Client: My target is an oxidoreductase, or possibly one domain of it: MSRYTITVTGQGRSDPEAIIGYDPPLRTYFLQAFPHQETDEPGLWLGTHDRAFETLGYLRHAAIARGYHFMPLPAEVSSKLIEDKVAAGTAARVGLA

My starting design is an 88-residue minibinder: SVMDELERWLKERGIEFWAIQGGNLVEAVLRIRHGKGLLEIGLTLRNDKIIEYDSPRPIEKLSPENREEIKKLVKEIREFLKEARARQ

In silico complex, binder last:
């Protein structure tokens, strides 16, 4: 499981220590931001179920739909995230063939 | 670029293409019109070769015919990319 720090902004707040990563068992990218002080539970948590977001574009779109955004990832971060997906061997066949 | 050639080739076939690039890796989404609906597939490429792909979305709209069409399309994309790389 890989994790990279990014800034997530929205709903009148900003988290410069939000976490984006890839979860191999769930075959999804994930985003965690705005941890509650007492529980540490993220106030924004995307990618909590099987194959929720198989592309970074789907993850970003899901954040936007909830009123949050992050800048386009630096090329090296995008490369590392996509490589983590590839290394995990998570692949889906085209169609159900 | 090979990716620009692929985008044009797909557009000629009525298939929308958009991608995120990270170095020599590309994560692409294809949007395929089928009747009034859309199917989306995700591809991952390294050095202009498809190395893996995701399940089509939405999965409940897949018929045996749609699955075969998608398999044929991916095969054609692989052949296109092979030819495009050979021209470099």
């Amino acid at each position: 499981m890989s994790r990279y720090t990014i800034t997530v902004t929205g709903q009148g707040r900003s988290d410069p220590e939000a976490i984006i990563g890839y979860d191999p068992p769930l075959r999804t990218y994930f985003l965690q931001a705005f941890p509650h002080q007492e529980t540490d539970e993220p106030g924004l948590w995307l990618g909590t179920h099987d194959r929720a977001f198989e592309t970074l574009g789907y993850l970003r779109h899901a954040a936007i739909a909830r009123g949050y955004h992050f800048m386009p990832l630096p090329a090296e971060v995008s490369s590392k995230l996509i490589e983590d997906k590839v290394a995990a061997g998570t692949a889906a066949r085209v169609g159900l063939a | 670029s090979v990716m620009d050639e692929l985008e044009r080739w797909l557009k000629e076939r009525g298939i929308e293409f958009w991608a995120i690039q990270g170095g020599n890796l590309v994560e692409a989404v294809l949007r395929i019109r089928h009747g009034k609906g859309l199917l989306e597939i995700g591809l991952t490429l390294r050095n202009d070769k498809i190395i893996e792909y995701d399940s089509p979305r939405p999965i409940e709209k897949l018929s045996p015919e749609n699955r075969e069409e998608i398999k044929k399309l991916v095969k054609e994309i692989r052949e296109f990319l092979k030819e495009a790389r050979a021209r470099q």

How does it sit?

Consultant: All structures and binding effects here are computed, and none are measured. The binder lays its strands against the target. Its I20, L25, V29 and I51 pack on target L56, I82/E83, Y58 and V86, respectively. Its E27 hydrogen-bonds to target Y29 and the L56 backbone, pairs with K85, and packs on T55 and I82.

Client: Binder L10, in the first helix, has no steady target contact. Would you expect L10A to loosen the hold?

Consultant: No, it is predicted to tighten it, making this the working design. A10 makes no steady contact either, so any effect is probably indirect. Binder E52 gains a salt bridge to target R93, while two hydrogen bonds disappear elsewhere.

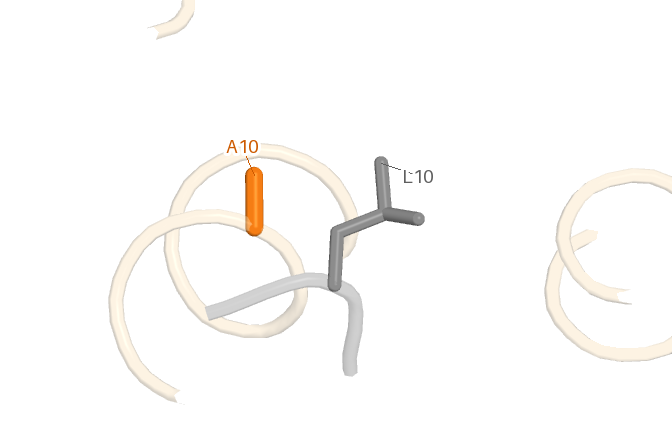
L10A, with the old side chain gray and the new orange; target residues, blue in close-ups, are too distant to appear. Each close-up shows one of several predicted models, with close polar atoms joined by dashes; only those that persist from model to model count as bonds in the text.

Client: Does E27W, replacing the second-strand glutamate that meets target Y29, L56 and K85, improve or worsen binding?

Consultant: It worsens predicted binding. The binder shifts pose, and its W27 only grazes target P25 and A91. Tryptophan probably cannot fit the site or replace the carboxylate's bonds.

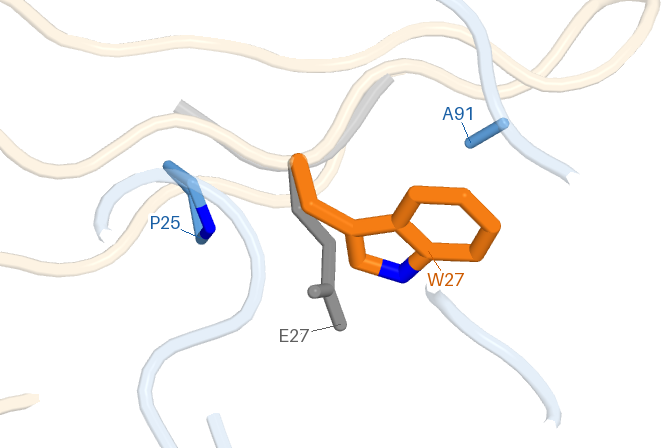
E27W in overlay, with target P25 and A91.

Client: On the third strand, binder I41 grazes target Y58 and binder T44 hydrogen-bonds to target K85. What does I41F+T44W do to affinity?

Consultant: It sharply reduces predicted affinity. F41 has no steady contact. W44 packs on target T55, K85 and V86, but binder E27 loses its salt bridge to K85. Crowding that lysine may be costly, though neither substitution is isolated.

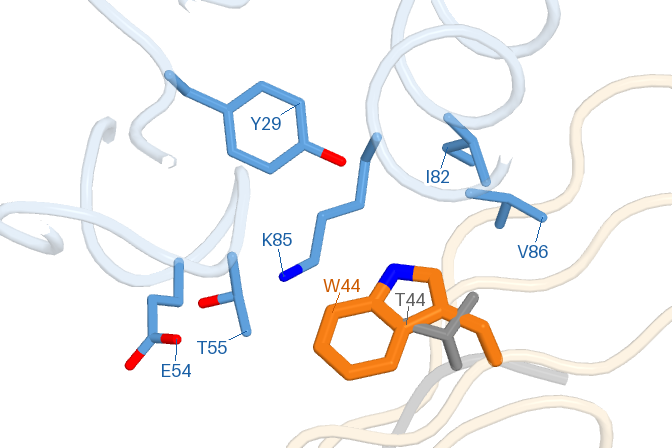
T44W with target T55, K85, V86 and neighbors.

Client: Binder E40 rests on target Y58, which I41 brushes. Is E40A+I41L tighter or looser than the working design?

Consultant: Much looser, by prediction. A40 hardly reaches the tyrosine and L41 has no steady contact, so reduced cover of that ring may contribute.

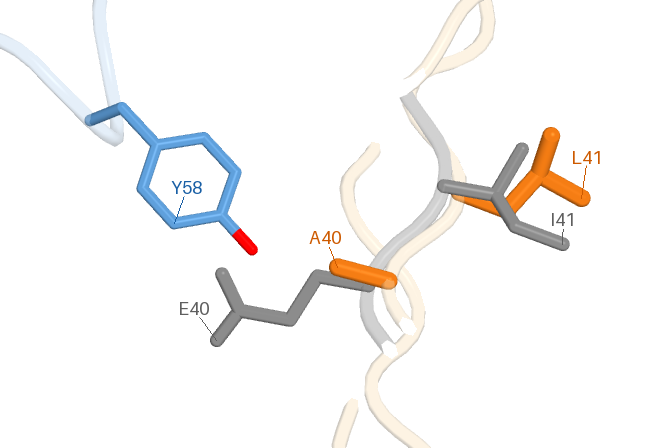
E40A+I41L with target Y58.

Client: Binder L25 packs on target I82 and E83, and fourth-strand E52 pairs with target R93. Is L25A+E52Q a help or a hindrance?

Consultant: A large predicted hindrance. A25 only skims that target helix, and neutral Q52 loses the salt bridge. Either lost packing or lost charge could be responsible.

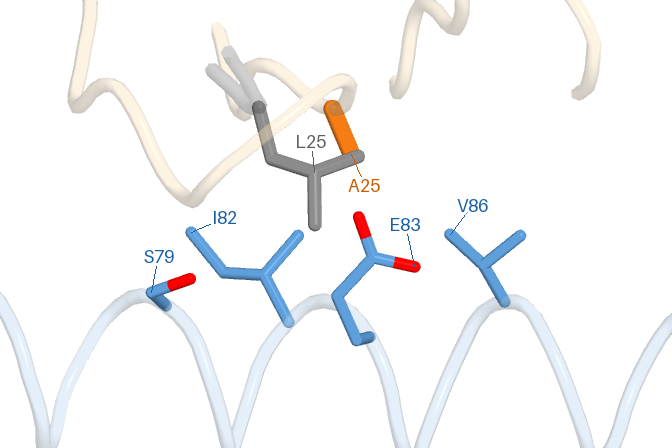
L25A with target S79, I82, E83 and V86.

Client: E27Y+E52L replaces the binder glutamates paired with target K85 and R93. Would you expect a looser hold?

Consultant: Yes, far looser in the model, with no reliable pose. Removing both charged partners is a plausible cause.

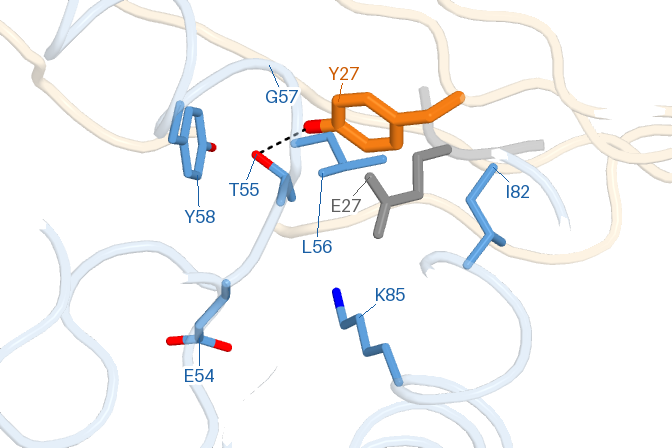
E27Y with target T55, L56, K85 and neighbors.

Client: Does E27I alone, at that position facing target Y29 and K85, improve or worsen binding?

Consultant: It greatly worsens predicted binding, and no placement is convincing. Isoleucine can pack, but its side chain offers neither hydrogen bonds nor charge, which this site seems to need.

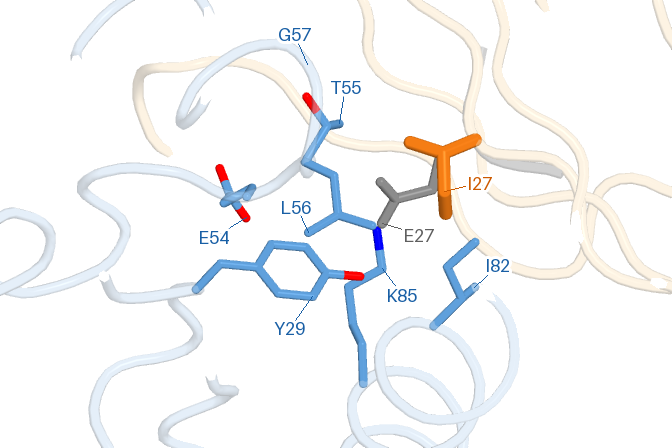
E27I in overlay, with target Y29, L56, K85 and neighbors.

Client: Binder D54, on the fourth strand, pairs with target K85 but lies against the like-charged target E54. Binder I77, in the second helix, has no steady contact. What does D54N+I77A do?

Consultant: It raises predicted affinity greatly and becomes the working design. N54 hydrogen-bonds to target T55, Y58 and the E54 backbone, while binder P56 and P58 settle on target Y58 and R51. The amide plausibly relieves repulsion and adds a hydrogen-bond donor. A77 stays off the interface, but its share is unknown.

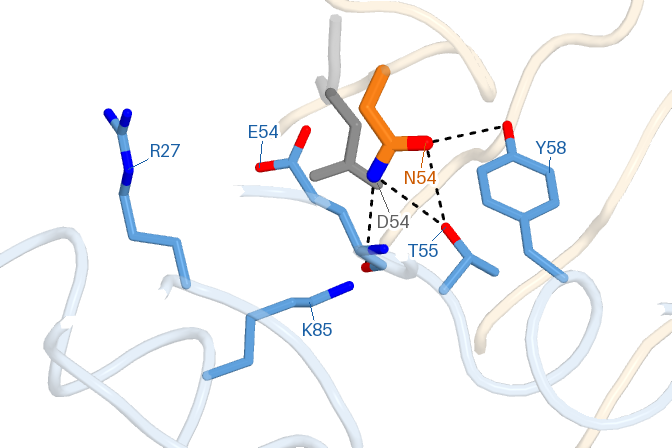
D54N with target E54, T55, Y58 and neighbors.

Client: Binder L25 lies on target I82 and E83, while K71, in the second helix, has no steady contact. Is L25K+K71L tighter or looser?

Consultant: The prediction is much looser. The pose changes, and neither new residue holds a contact. Lysine may suit the hydrophobic I82 poorly, although K71L could also matter.

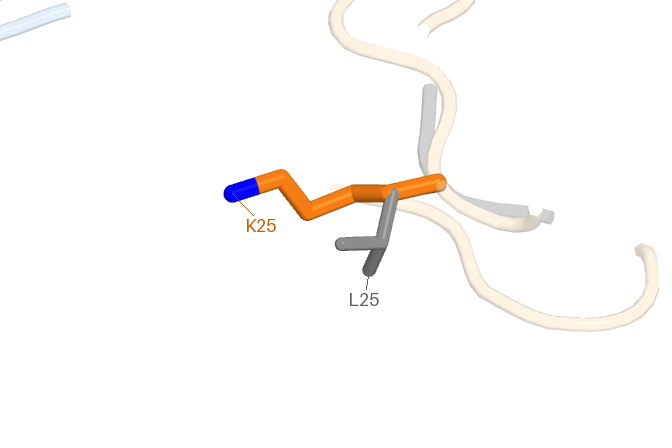
L25K in overlay, with no target residue near enough to draw.

Client: Binder V26, on the second strand, brushes target I82, and binder E52 now pairs with target K85. What is your verdict on V26A+E52D?

Consultant: A predicted help, so it becomes the working design. A26 still brushes I82, and the shorter D52 has no steady contact. These contacts don't explain the gain.

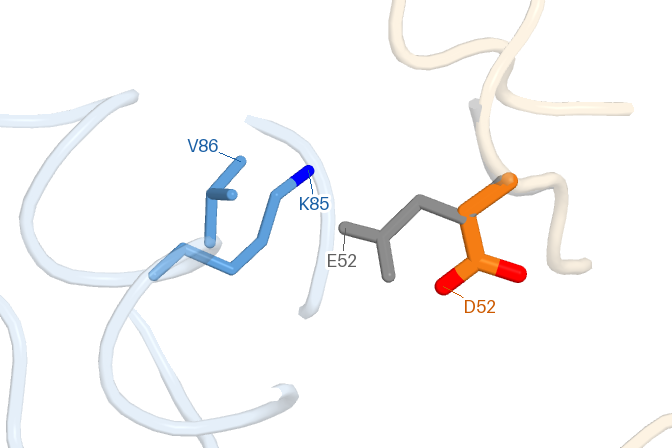
E52D with target K85 and V86.

Client: Would you expect A26V, undoing only that alanine near target I82, to loosen the hold?

Consultant: Yes, the modelled hold loosens. V26 has no steady contact, binder W18 and I20 both leave target M71, and I20 also leaves S78. Alanine may let the neighboring first strand seat better.

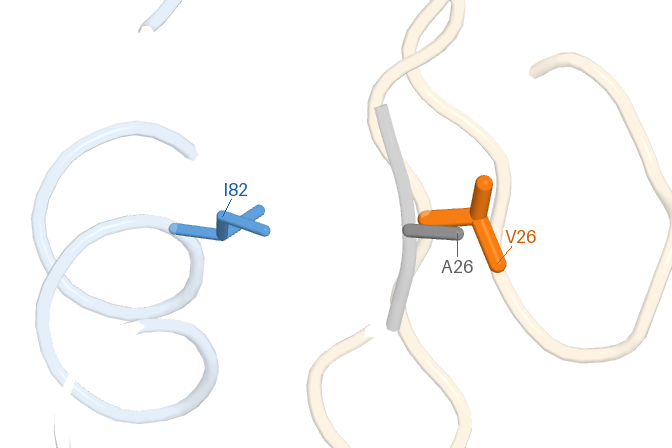
A26V with target I82.

Client: Binder E27 still bonds to target Y29, L56 and K85. Does E27R improve or worsen binding?

Consultant: It worsens it considerably in the model. The binder moves, and its R27 pairs with target D23 and packs on L26. A positive charge probably fits badly beside K85.

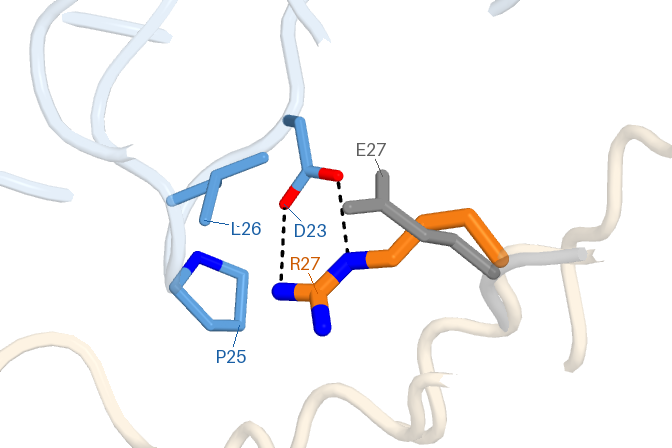
E27R in overlay, with target D23, P25 and L26.

Client: What does A26P+E27L do, replacing the same glutamate and the alanine that brushes target I82?

Consultant: Predicted affinity falls steeply, with no dependable pose. Leucine lacks the carboxylate, and proline may also disrupt the strand.

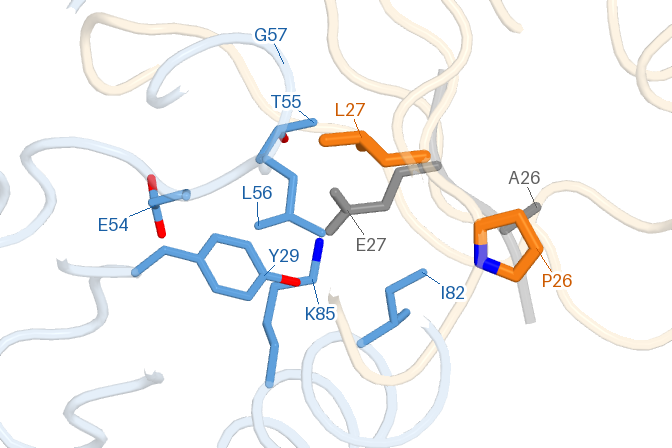
A26P+E27L in overlay, with target Y29, I82, K85 and neighbors.

Client: Binder W18, on the first strand, covers target G57, R60 and M71, and the binder's loop residue P58 rests on target R51. Is W18Y+P58Y tighter or looser?

Consultant: Far looser, as computed. Y18 hydrogen-bonds to target R60 and reaches H61 but loses M71, and the binder's new Y58 has no steady contact. Lost packing at either position could explain it.

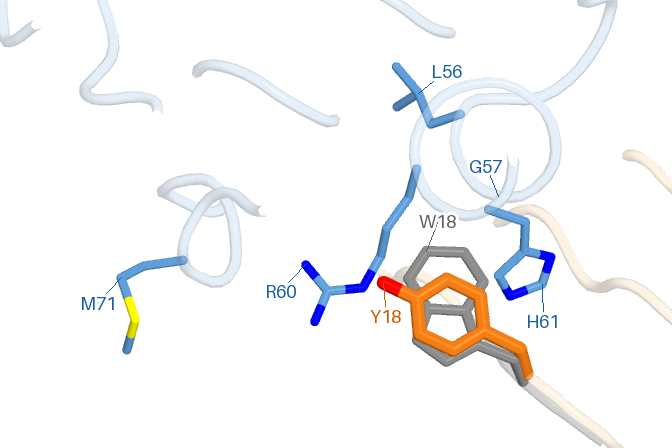
W18Y with target G57, R60, H61, M71 and L56.

Client: Binder N54 hydrogen-bonds to target T55 and Y58, and the loop's P56 packs on that tyrosine. Does N54D+P56K help or hinder?

Consultant: It is predicted to hinder badly. K56 keeps the packing and pairs with target E54, but binder D54 has no steady contact. The new salt bridge seems not to make up for the lost hydrogen bonds.

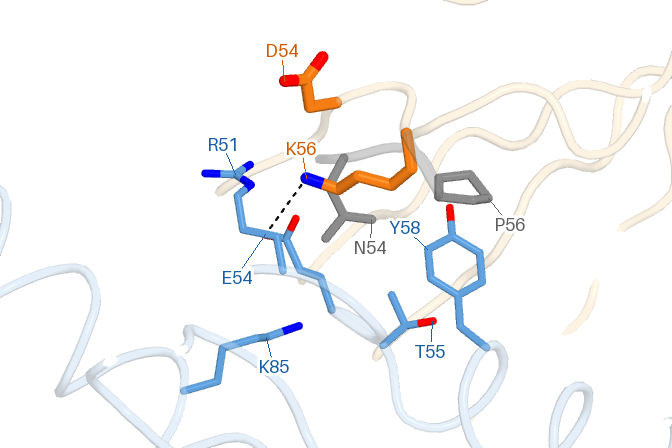
N54D+P56K with target E54, T55, Y58 and neighbors.

Client: Binder D52 has no steady contact, while N54 bonds to target T55 and Y58. Would you expect D52E+N54E to loosen the hold?

Consultant: Yes, the expected hold is far weaker. E52 only grazes target K85 and R93. Binder E54 keeps the backbone bond to target Y58 but loses the side-chain bonds and sits near the target's own E54, suggesting renewed repulsion.

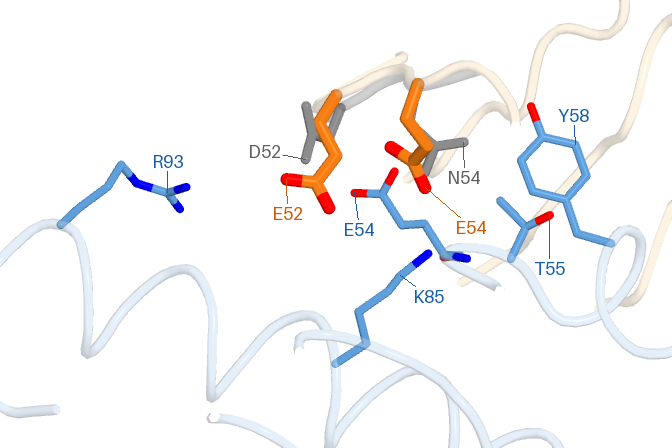
D52E+N54E with target E54, T55, Y58, K85 and R93.

Client: Binder I20, on the first strand, packs on target L56, M71, L73 and S78, and A26 brushes target I82. Does I20L+A26V improve or worsen binding?

Consultant: Neither; it looks neutral in the prediction, and the working design stays. L20 keeps those contacts except L73, and V26 brushes I82. Since A26V alone is unfavorable, leucine may compensate for it.

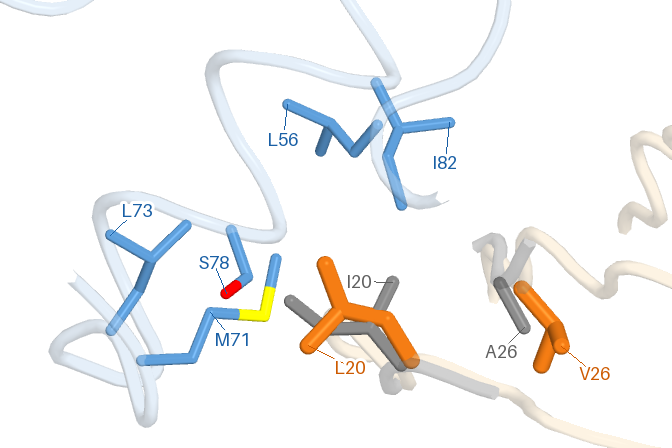
I20L+A26V with target L56, M71, L73, S78 and I82.

Client: Which design is best overall?

Consultant: The L10A+V26A+E52D+D54N+I77A mutant, predicted to bind far better than the start, with a confidently modelled interface: SVMDELERWAKERGIEFWAIQGGNLAEAVLRIRHGKGLLEIGLTLRNDKIIDYNSPRPIEKLSPENREEIKKLVKEAREFLKEARARQ

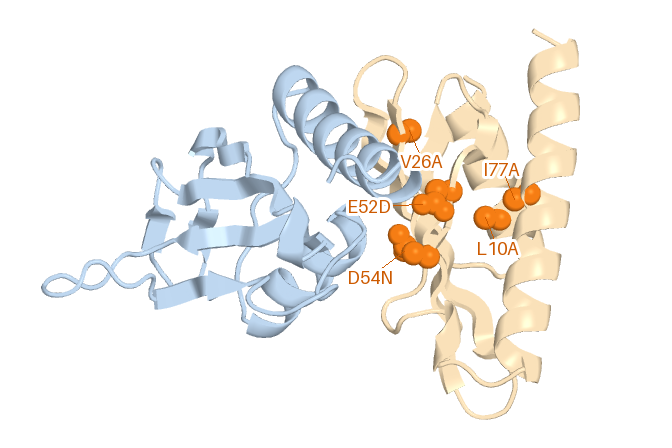
The final complex, with the target pale blue, the binder pale orange and the changed side chains as orange spheres.

Client: What does this target want from a binder?

Consultant: The predictions favor glutamate at binder position 27, bonding to target Y29, K85 and the L56 backbone. They also favor asparagine at 54, bonding to target T55 and Y58 without repelling E54, and a small alanine at 26.

Around these, the preferred design has hydrophobic packing: binder W18 and I20 on the target's patch around M71, L25 on I82, I51 on V86, V29 and P56 on Y58, and P58 on R51. Leucine at 20 looks tolerable, at least alongside V26.

The predictions argue most clearly against aromatic, aliphatic or positive replacements at 27. With less certainty, because the substitutions come in pairs, they discourage an acid at 54, a small or charged residue at 25, and bulk at 44 beside target K85.